Researcher: What surface does the nanobody cover? The target is a plasmid stabilization protein from Bacteroidia, possibly just one domain of it.

Target sequence: MSYPVRYSTRAYTEYEEILEYVFENFGANVAAKIDRYFEEMIDHIAVNPYLYPYSNKKKNLRRCVISSQTTLYYRFNGEYVELASFRGNRMNPETLSL

Starting nanobody: QVQLQESGGGLVQTGGSLRLSCKASGRRLIGKIMAWSRQAPGKQREFVASIVGAEGTTYYSGSVKGRFTVSRDNAKETVYLQMNDLKPEDSAVYYCAAGFGRKGPKNLENYVYWGRGTQVTVSS

Predicted structure:
Amino acid sequence: MSYPVRYSTRAYTEYEEILEYVFENFGANVAAKIDRYFEEMIDHIAVNPYLYPYSNKKKNLRRCVISSQTTLYYRFNGEYVELASFRGNRMNPETLSL
Amino acid sequence: QVQLQESGGGLVQTGGSLRLSCKASGRRLIGKIMAWSRQAPGKQREFVASIVGAEGTTYYSGSVKGRFTVSRDNAKETVYLQMNDLKPEDSAVYYCAAGFGRKGPKNLENYVYWGRGTQVTVSS
């Protein structure tokens, strides 16, 4: 039904940083809402990993604007989804190494 | 929604050991701080132990430090509390909790998801 999801070390850390930022600025209830929403969007990718287009086909990197403020980059190899990075939507993707 | 279910409680004699498990369902534990708390009859709920961050940094209340060990298995979405050298004052309902705020891992107000609890009773 759905593919396994694995977090790269980078994505793990960035997800924690996003939730920490939301918690510090908006409180635990808002952090919980963001967490729920992100997990729901990640579950959609796990069901259909081809749903979002490549951002870099050579690196097998796909791009999902997961919220108005955050873009999720992921890879799919036919067996599992690897979450590669969670990034702010206005950051230049070329300034961060993926 | 993160749903937490504790197990492993029971009756044990002073000096004994128990291992509690807290299994998450519905959502992954990643990105959350995790803690154990406990509440004895007539007392306030108190912090016991927490595990935070990708590196798995642990924190303990002074009353359990050196006797209890918190650990996490992200693949199984499970957090554990190994309780050794149990004392009658450790008798309580133990609750697993998940929340946010890595700078306040001992602050129970940071925890928004709570399990139903598991009873630990330490007899003399």

Modeller: A mostly helical face, where acidic residues such as E16, E20, E24, D35, E39 and D43 surround aromatic and nonpolar ones. The binder's CDR1 lies near target Y7, Y12 and E39, while CDR3 covers L19, F23, A31 and A32. Numbering runs sequentially along each chain, not by an antibody scheme. All structures and outcomes here are computed, with each edit judged from a predicted complex rather than measured.

Researcher: Each variant builds on the best design so far, the reference, which is initially the starting nanobody. What does K32Q in CDR1 do?

Modeller: The modelled interface deteriorates. Binder K32 forms a salt bridge with target D35, and glutamine offers only a neutral hydrogen bond there. Binder R27 trades its bridge to D43 for one to D35, and R28 adds contacts, but these apparently cannot make up for the missing charge. K32 stays.

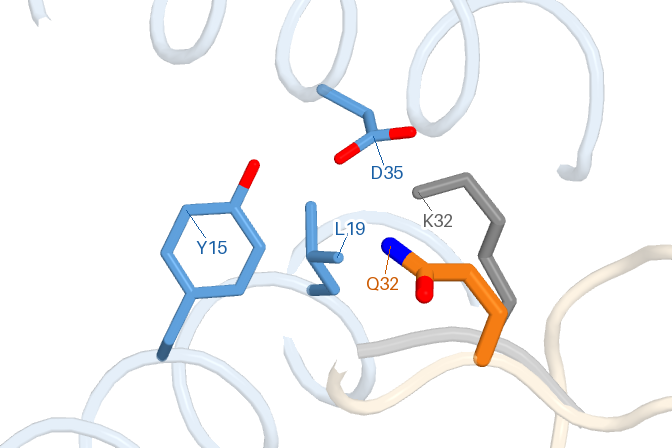
K32Q beside target Y15, L19 and D35, with the old side chain gray, the new one orange and target residues blue. Each close-up shows one of several predicted models, with close polar atoms joined by dashes; some don't hold up in repeat predictions, and the text doesn't count them.

Researcher: And I30V, in the same loop?

Modeller: It is predicted to be neutral. The smaller valine keeps isoleucine's contacts with target Y7 and Y12 and also touches Y15, while binder R27 and R28 lose salt bridges to D43 and E39, respectively. Either branched nonpolar side chain seems to suit these rings. The reference keeps I30.

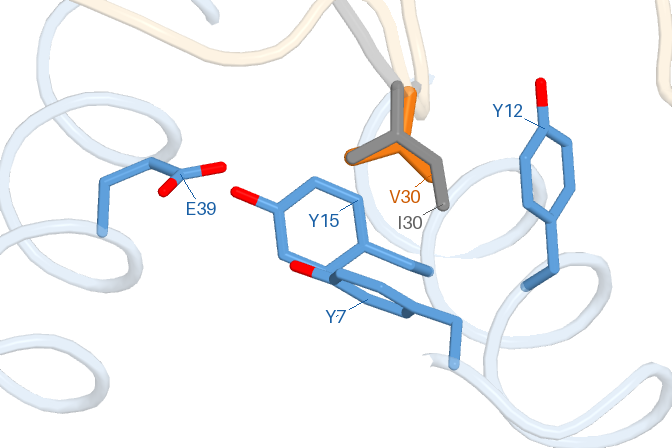
I30V with target Y7, Y12, Y15 and E39.

Researcher: What about F100Y in CDR3?

Modeller: That variant comes out ahead in the prediction and becomes the reference. Phenylalanine rests against target L19, F23, A31, A32 and D35. Tyrosine preserves all of this and adds a hydrogen bond to D35, although binder R27 loses its bridge to D43. A ring tipped with a hydroxyl plausibly suits a nonpolar patch with an acid at its edge.

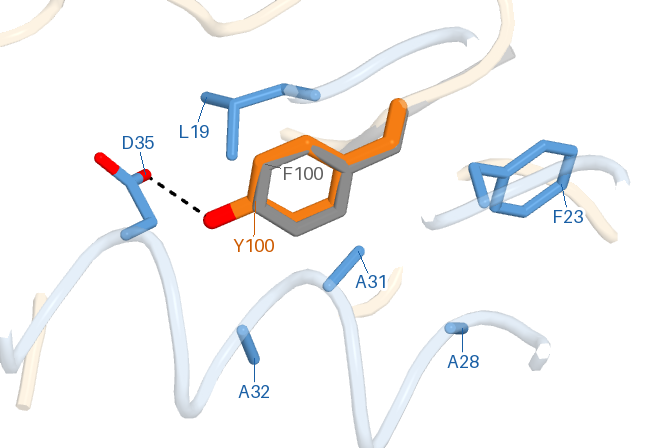
F100Y with target L19, F23, A28, A31, A32 and D35.

Researcher: How does N110L, further along CDR3, fare?

Modeller: The modelled interface improves, so L110 joins Y100 in the reference. Both asparagine and leucine touch target F23, and a nonpolar side chain may be the better neighbour for that ring. Other contacts shift too, which blurs the cause. Framework R72 gains a hydrogen bond to target Y12, binder K103 settles against E20, and A54 in CDR2 loses its backbone hydrogen bond to E16.

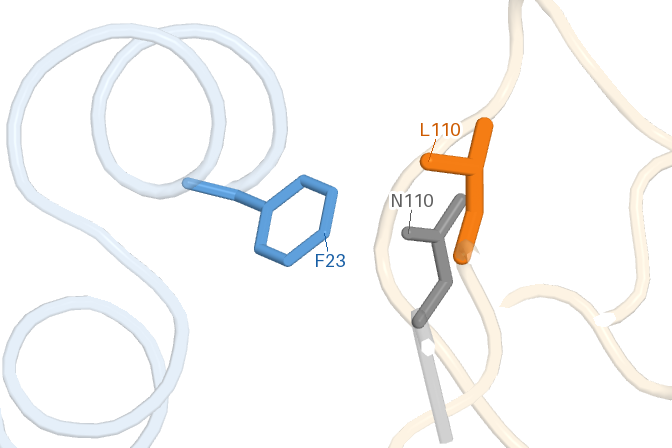
N110L beside target F23.

Researcher: What happens with G31N in CDR1 together with G101S and K106R in CDR3?

Modeller: The combination is level with the reference in the prediction and is not kept. Binder G31 only grazes the target, whereas asparagine lies against Y7 and Y15, hydrogen bonds to Y7 and makes a backbone hydrogen bond with Y12. S101 rests on target F23, and position 106 makes no lasting contact with either side chain. Meanwhile the binder loses the bridges from R28 to E39 and from R102 to E16, plus a hydrogen bond from N74 to Y12. Gains and losses may cancel.

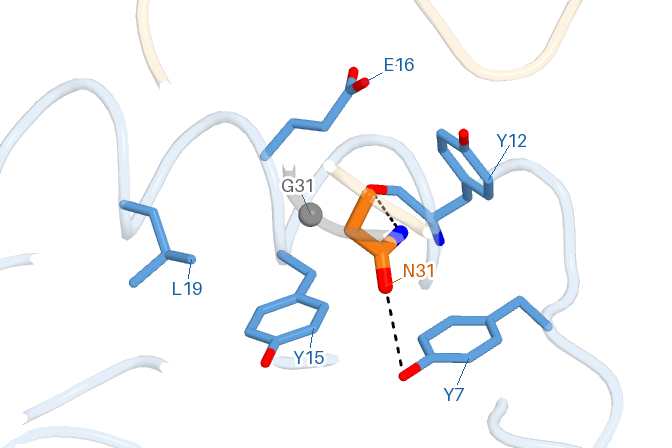
G31N, from the combined variant, with target Y7, Y12, Y15, E16 and L19.

Researcher: And G31N by itself?

Modeller: Alone, it is predicted to be deleterious, so the reference keeps G31. Asparagine still meets target Y7 and Y15, but the backbone bond with Y12 is absent. The same R28, R102 and N74 interactions disappear, although binder K32 gains a bridge to E39. New contacts at an edited position can evidently come at a cost elsewhere.

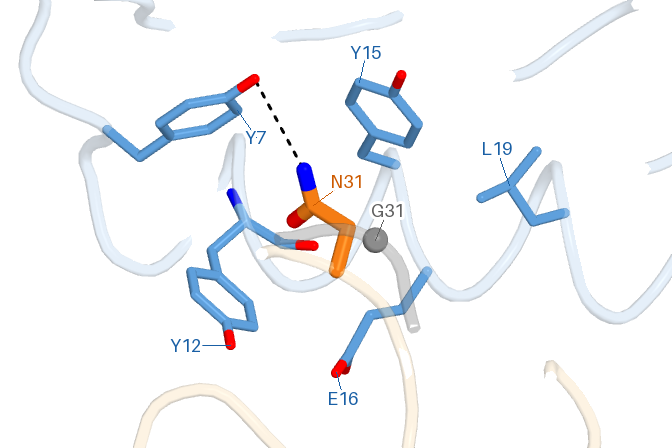
G31N as a single edit, with target Y7, Y12, Y15, E16 and L19.

Researcher: What of G26A in CDR1 with R102T and Y113L in CDR3?

Modeller: Together they are predicted to be neutral, and none is carried forward. Binder R102 bridges to target E16 and E20. Threonine gives up those charge pairs but still touches both residues and hydrogen bonds to E20. Position 26 remains at the fringe of E39, and position 113 loses its faint contact with A32. Binder R28 and K32 also rearrange, so the effect of threonine itself cannot be separated out.

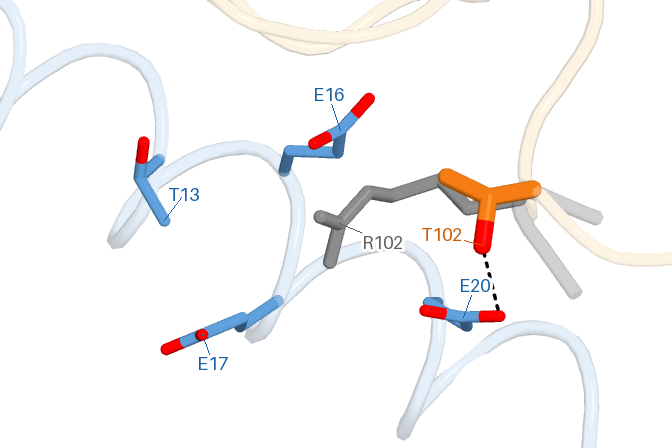
R102T with target T13, E16, E17 and E20.

Researcher: What does K103I do in CDR3?

Modeller: It brings a large predicted loss, and K103 stays. The lysine lies along target E20 and forms a salt bridge with E24. Isoleucine retains only the backbone hydrogen bond to E20. A short, branched hydrocarbon is probably a poor match for glutamates, where lysine supplies both reach and positive charge.

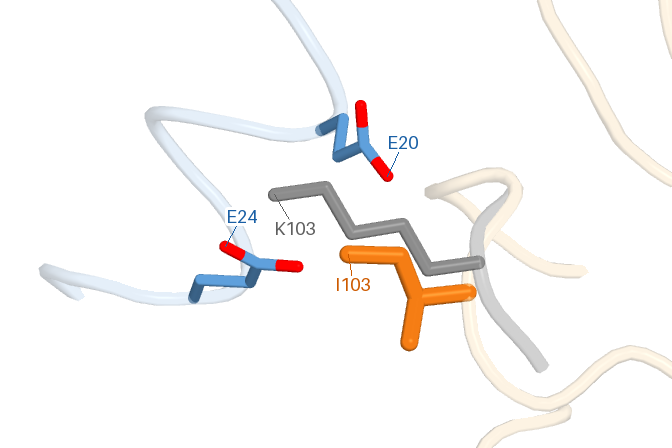
K103I with target E20 and E24.

Researcher: And Y100K?

Modeller: The modelled interface deteriorates sharply, and the variant is dropped. The prediction cannot place this binder reliably, so there are no new contacts to interpret. Lysine could in principle pair with target D35, but it lacks the broad ring that covers L19, F23 and A31, which is the likely problem.

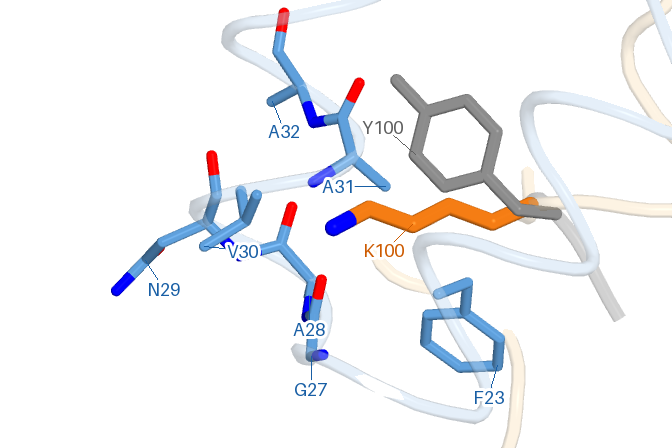
Y100K laid onto the earlier design's pose, with target F23, G27, A28, N29, V30, A31 and A32.

Researcher: How does G101S do on its own?

Modeller: There is no appreciable predicted change, so the reference stands. Serine turns glycine's glancing approach to target F23 into a real contact, and binder K103 gains contact with E24. However, the hydrogen bond from Y100 to D35 and the bridge from R102 to E16 are lost. It looks like an even trade.

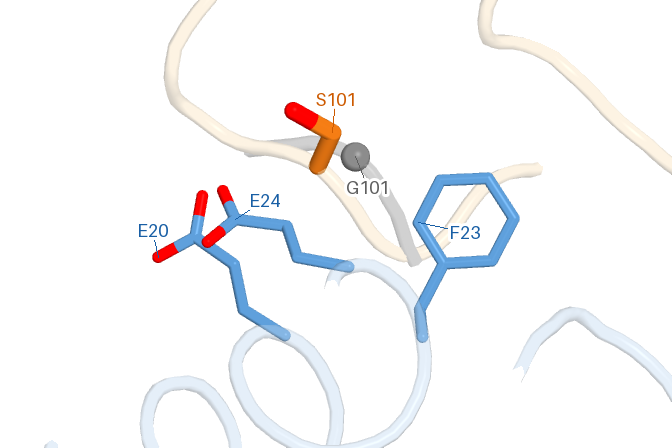
G101S with target E20, F23 and E24.

Researcher: What about R102H?

Modeller: It comes out behind in the prediction, and R102 remains. Histidine hydrogen bonds to target E20, but loses the contact with E16 and the salt bridges to both acids. Charge may contribute, yet uncharged threonine is tolerated in the earlier combination. Threonine still touches E16, so that contact could matter, or its accompanying edits could be compensating.

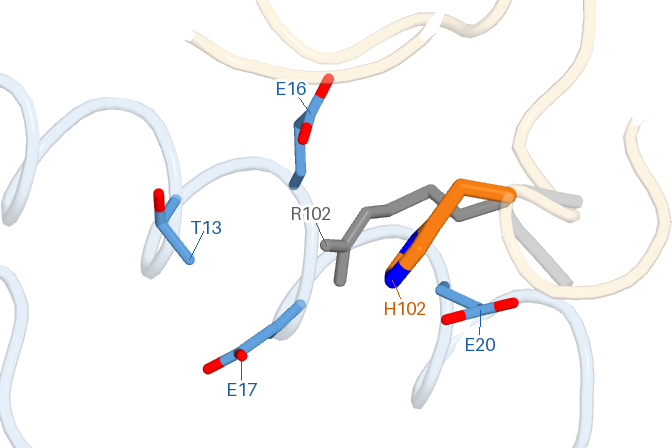
R102H with target T13, E16, E17 and E20.

Researcher: Back in CDR1, how does R28Q fare?

Modeller: It is a predicted loss and is not kept. Binder R28 lies against target E39, makes a backbone hydrogen bond with it, and bridges to E39 and D43. Glutamine keeps the packing and the backbone bond and adds a hydrogen bond to Y7, but forms no salt bridge. This acidic corner seems to prefer a positive partner.

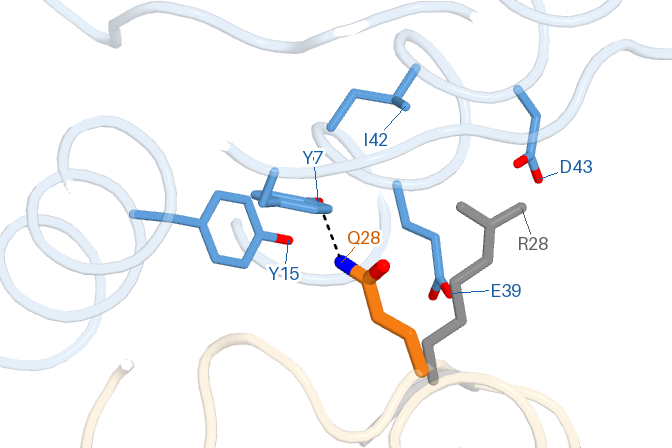
R28Q with target Y7, Y15, E39, I42 and D43.

Researcher: And G31I?

Modeller: The variant falls far behind in the prediction, with no trustworthy placement on the target, so G31 stays. In the reference, glycine sits close to target Y15, E16 and L19. A bulky side chain branching next to the backbone might crowd that space or distort the loop more than asparagine does, though no contacts are available to confirm this.

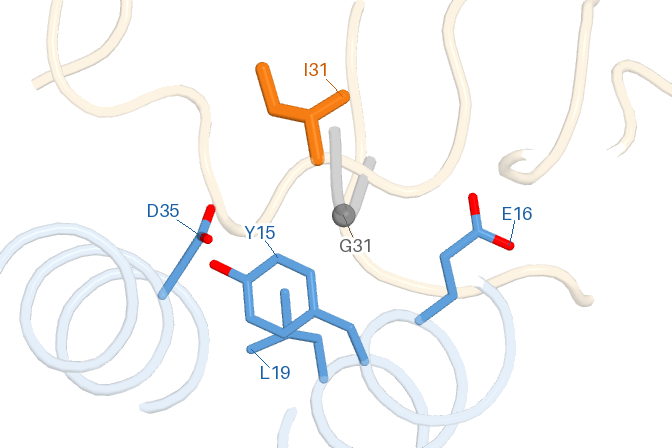
G31I laid onto the earlier design's pose, with target Y15, E16, L19 and D35.

Researcher: What does R28Y give?

Modeller: It is predicted to be strongly deleterious, so R28 is retained. Tyrosine touches target E39 and hydrogen bonds to D43, but the salt bridges go, as with glutamine. It also loses the backbone bond to E39, and binder N74 lets go of Y12. Those further losses may explain the larger setback.

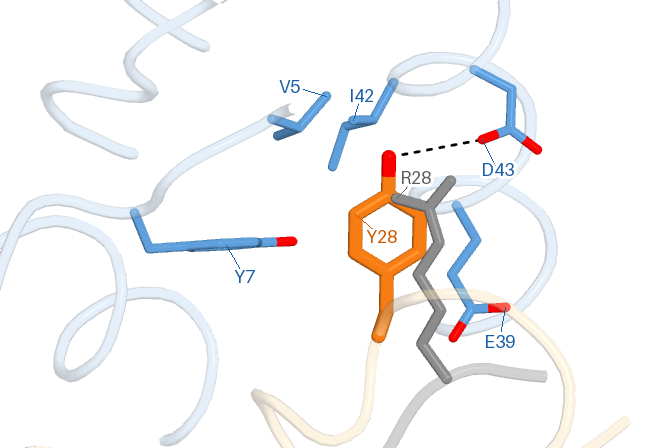
R28Y with target V5, Y7, E39, I42 and D43.

Researcher: How about Y100I?

Modeller: Here the predicted loss is large, the binder's position becomes uncertain, and Y100 stays. Isoleucine is hydrophobic, so that property alone appears insufficient. Taken with phenylalanine, tyrosine and lysine, it suggests that the patch around target L19, F23 and A31 needs a flat aromatic ring.

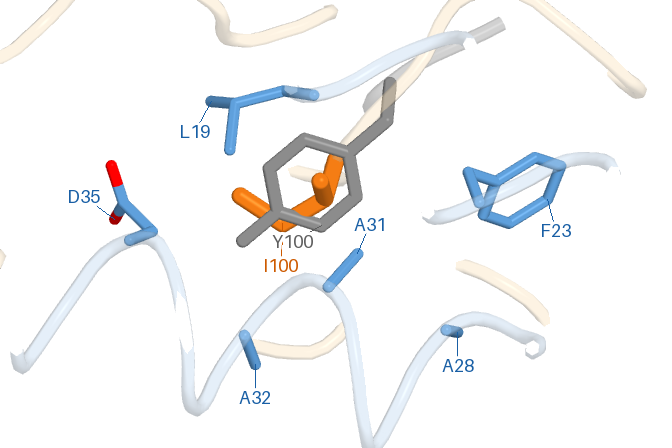
Y100I with target L19, F23, A28, A31, A32 and D35.

Researcher: What happens when G31N and M34V in CDR1 are combined with G101S?

Modeller: The modelled interface improves, and all three edits enter the reference. Binder N31 nestles against target Y7, Y12 and Y15, with a hydrogen bond to Y7 and a backbone one with Y12. S101 touches F23, and K32 gains a bridge to E39. The R28, R102 and N74 losses seen with G31N recur.

Neither methionine nor valine at 34 makes lasting target contact, so the contacts don't explain its role. Valine might help the loop accommodate N31, but M34V never appears alone. Since G31N alone is a predicted loss and G101S is neutral, the credit belongs to the combination.

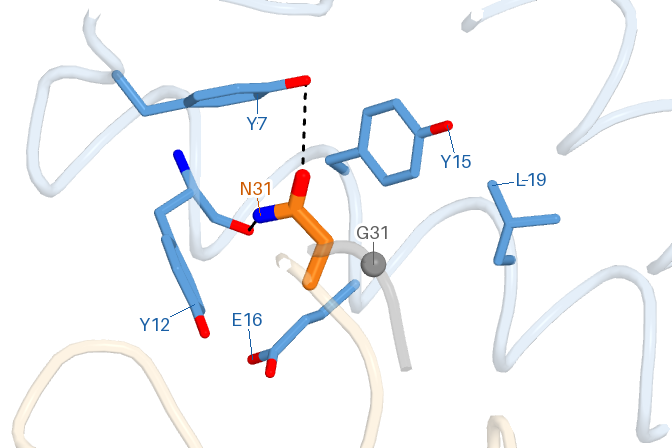
G31N, in the variant with M34V and G101S, beside target Y7, Y12, Y15, E16 and L19.

Researcher: And L110Y in CDR3?

Modeller: It comes out behind in the prediction, so L110 stays. Leucine by now only brushes target F23, and tyrosine makes no persistent contact at all. Binder R27 loses its packing against E39, and R102 loses a bridge to E17. The bigger ring may disturb the loop, but such slight local contacts explain little.

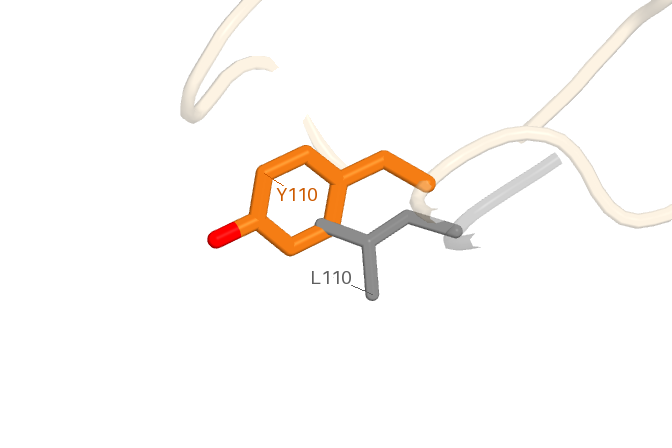
Close-up of L110Y, with no target residue near enough to be drawn.

Researcher: Which design is best overall?

Modeller: The one carrying G31N, M34V, F100Y, G101S and N110L. It comes out far ahead of the start in the prediction, with a confidently modelled interface, though whether it really binds is unknown.

Final nanobody: QVQLQESGGGLVQTGGSLRLSCKASGRRLINKIVAWSRQAPGKQREFVASIVGAEGTTYYSGSVKGRFTVSRDNAKETVYLQMNDLKPEDSAVYYCAAGYSRKGPKNLELYVYWGRGTQVTVSS

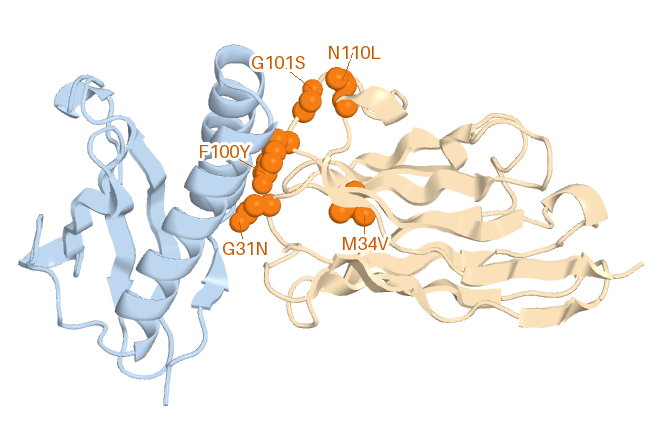
The whole final complex, with the target pale blue, the binder pale orange and side chains that differ from the start as orange spheres.

Researcher: So what does this target want from a binder?

Modeller: The predictions favor an aromatic anchor with positive charges around it. Binder position 100 needs a ring over target L19, F23, A31 and A32, preferably tyrosine, which can also hydrogen bond to D35. Binder R28 serves target E39 and D43, K32 serves D35 and E39, and K103 serves E24. Arginine suits position 102 beside target E16, E17 and E20, although threonine is tolerated in combination.

Against the target's tyrosines, position 30 takes isoleucine or valine, while asparagine at 31 is favored only together with V34 and S101. Leucine is preferred at 110, near target F23. The predictions argue against removing the charge at 28, 32 or 103, losing the ring at 100, or placing isoleucine at 31, histidine at 102 or tyrosine at 110.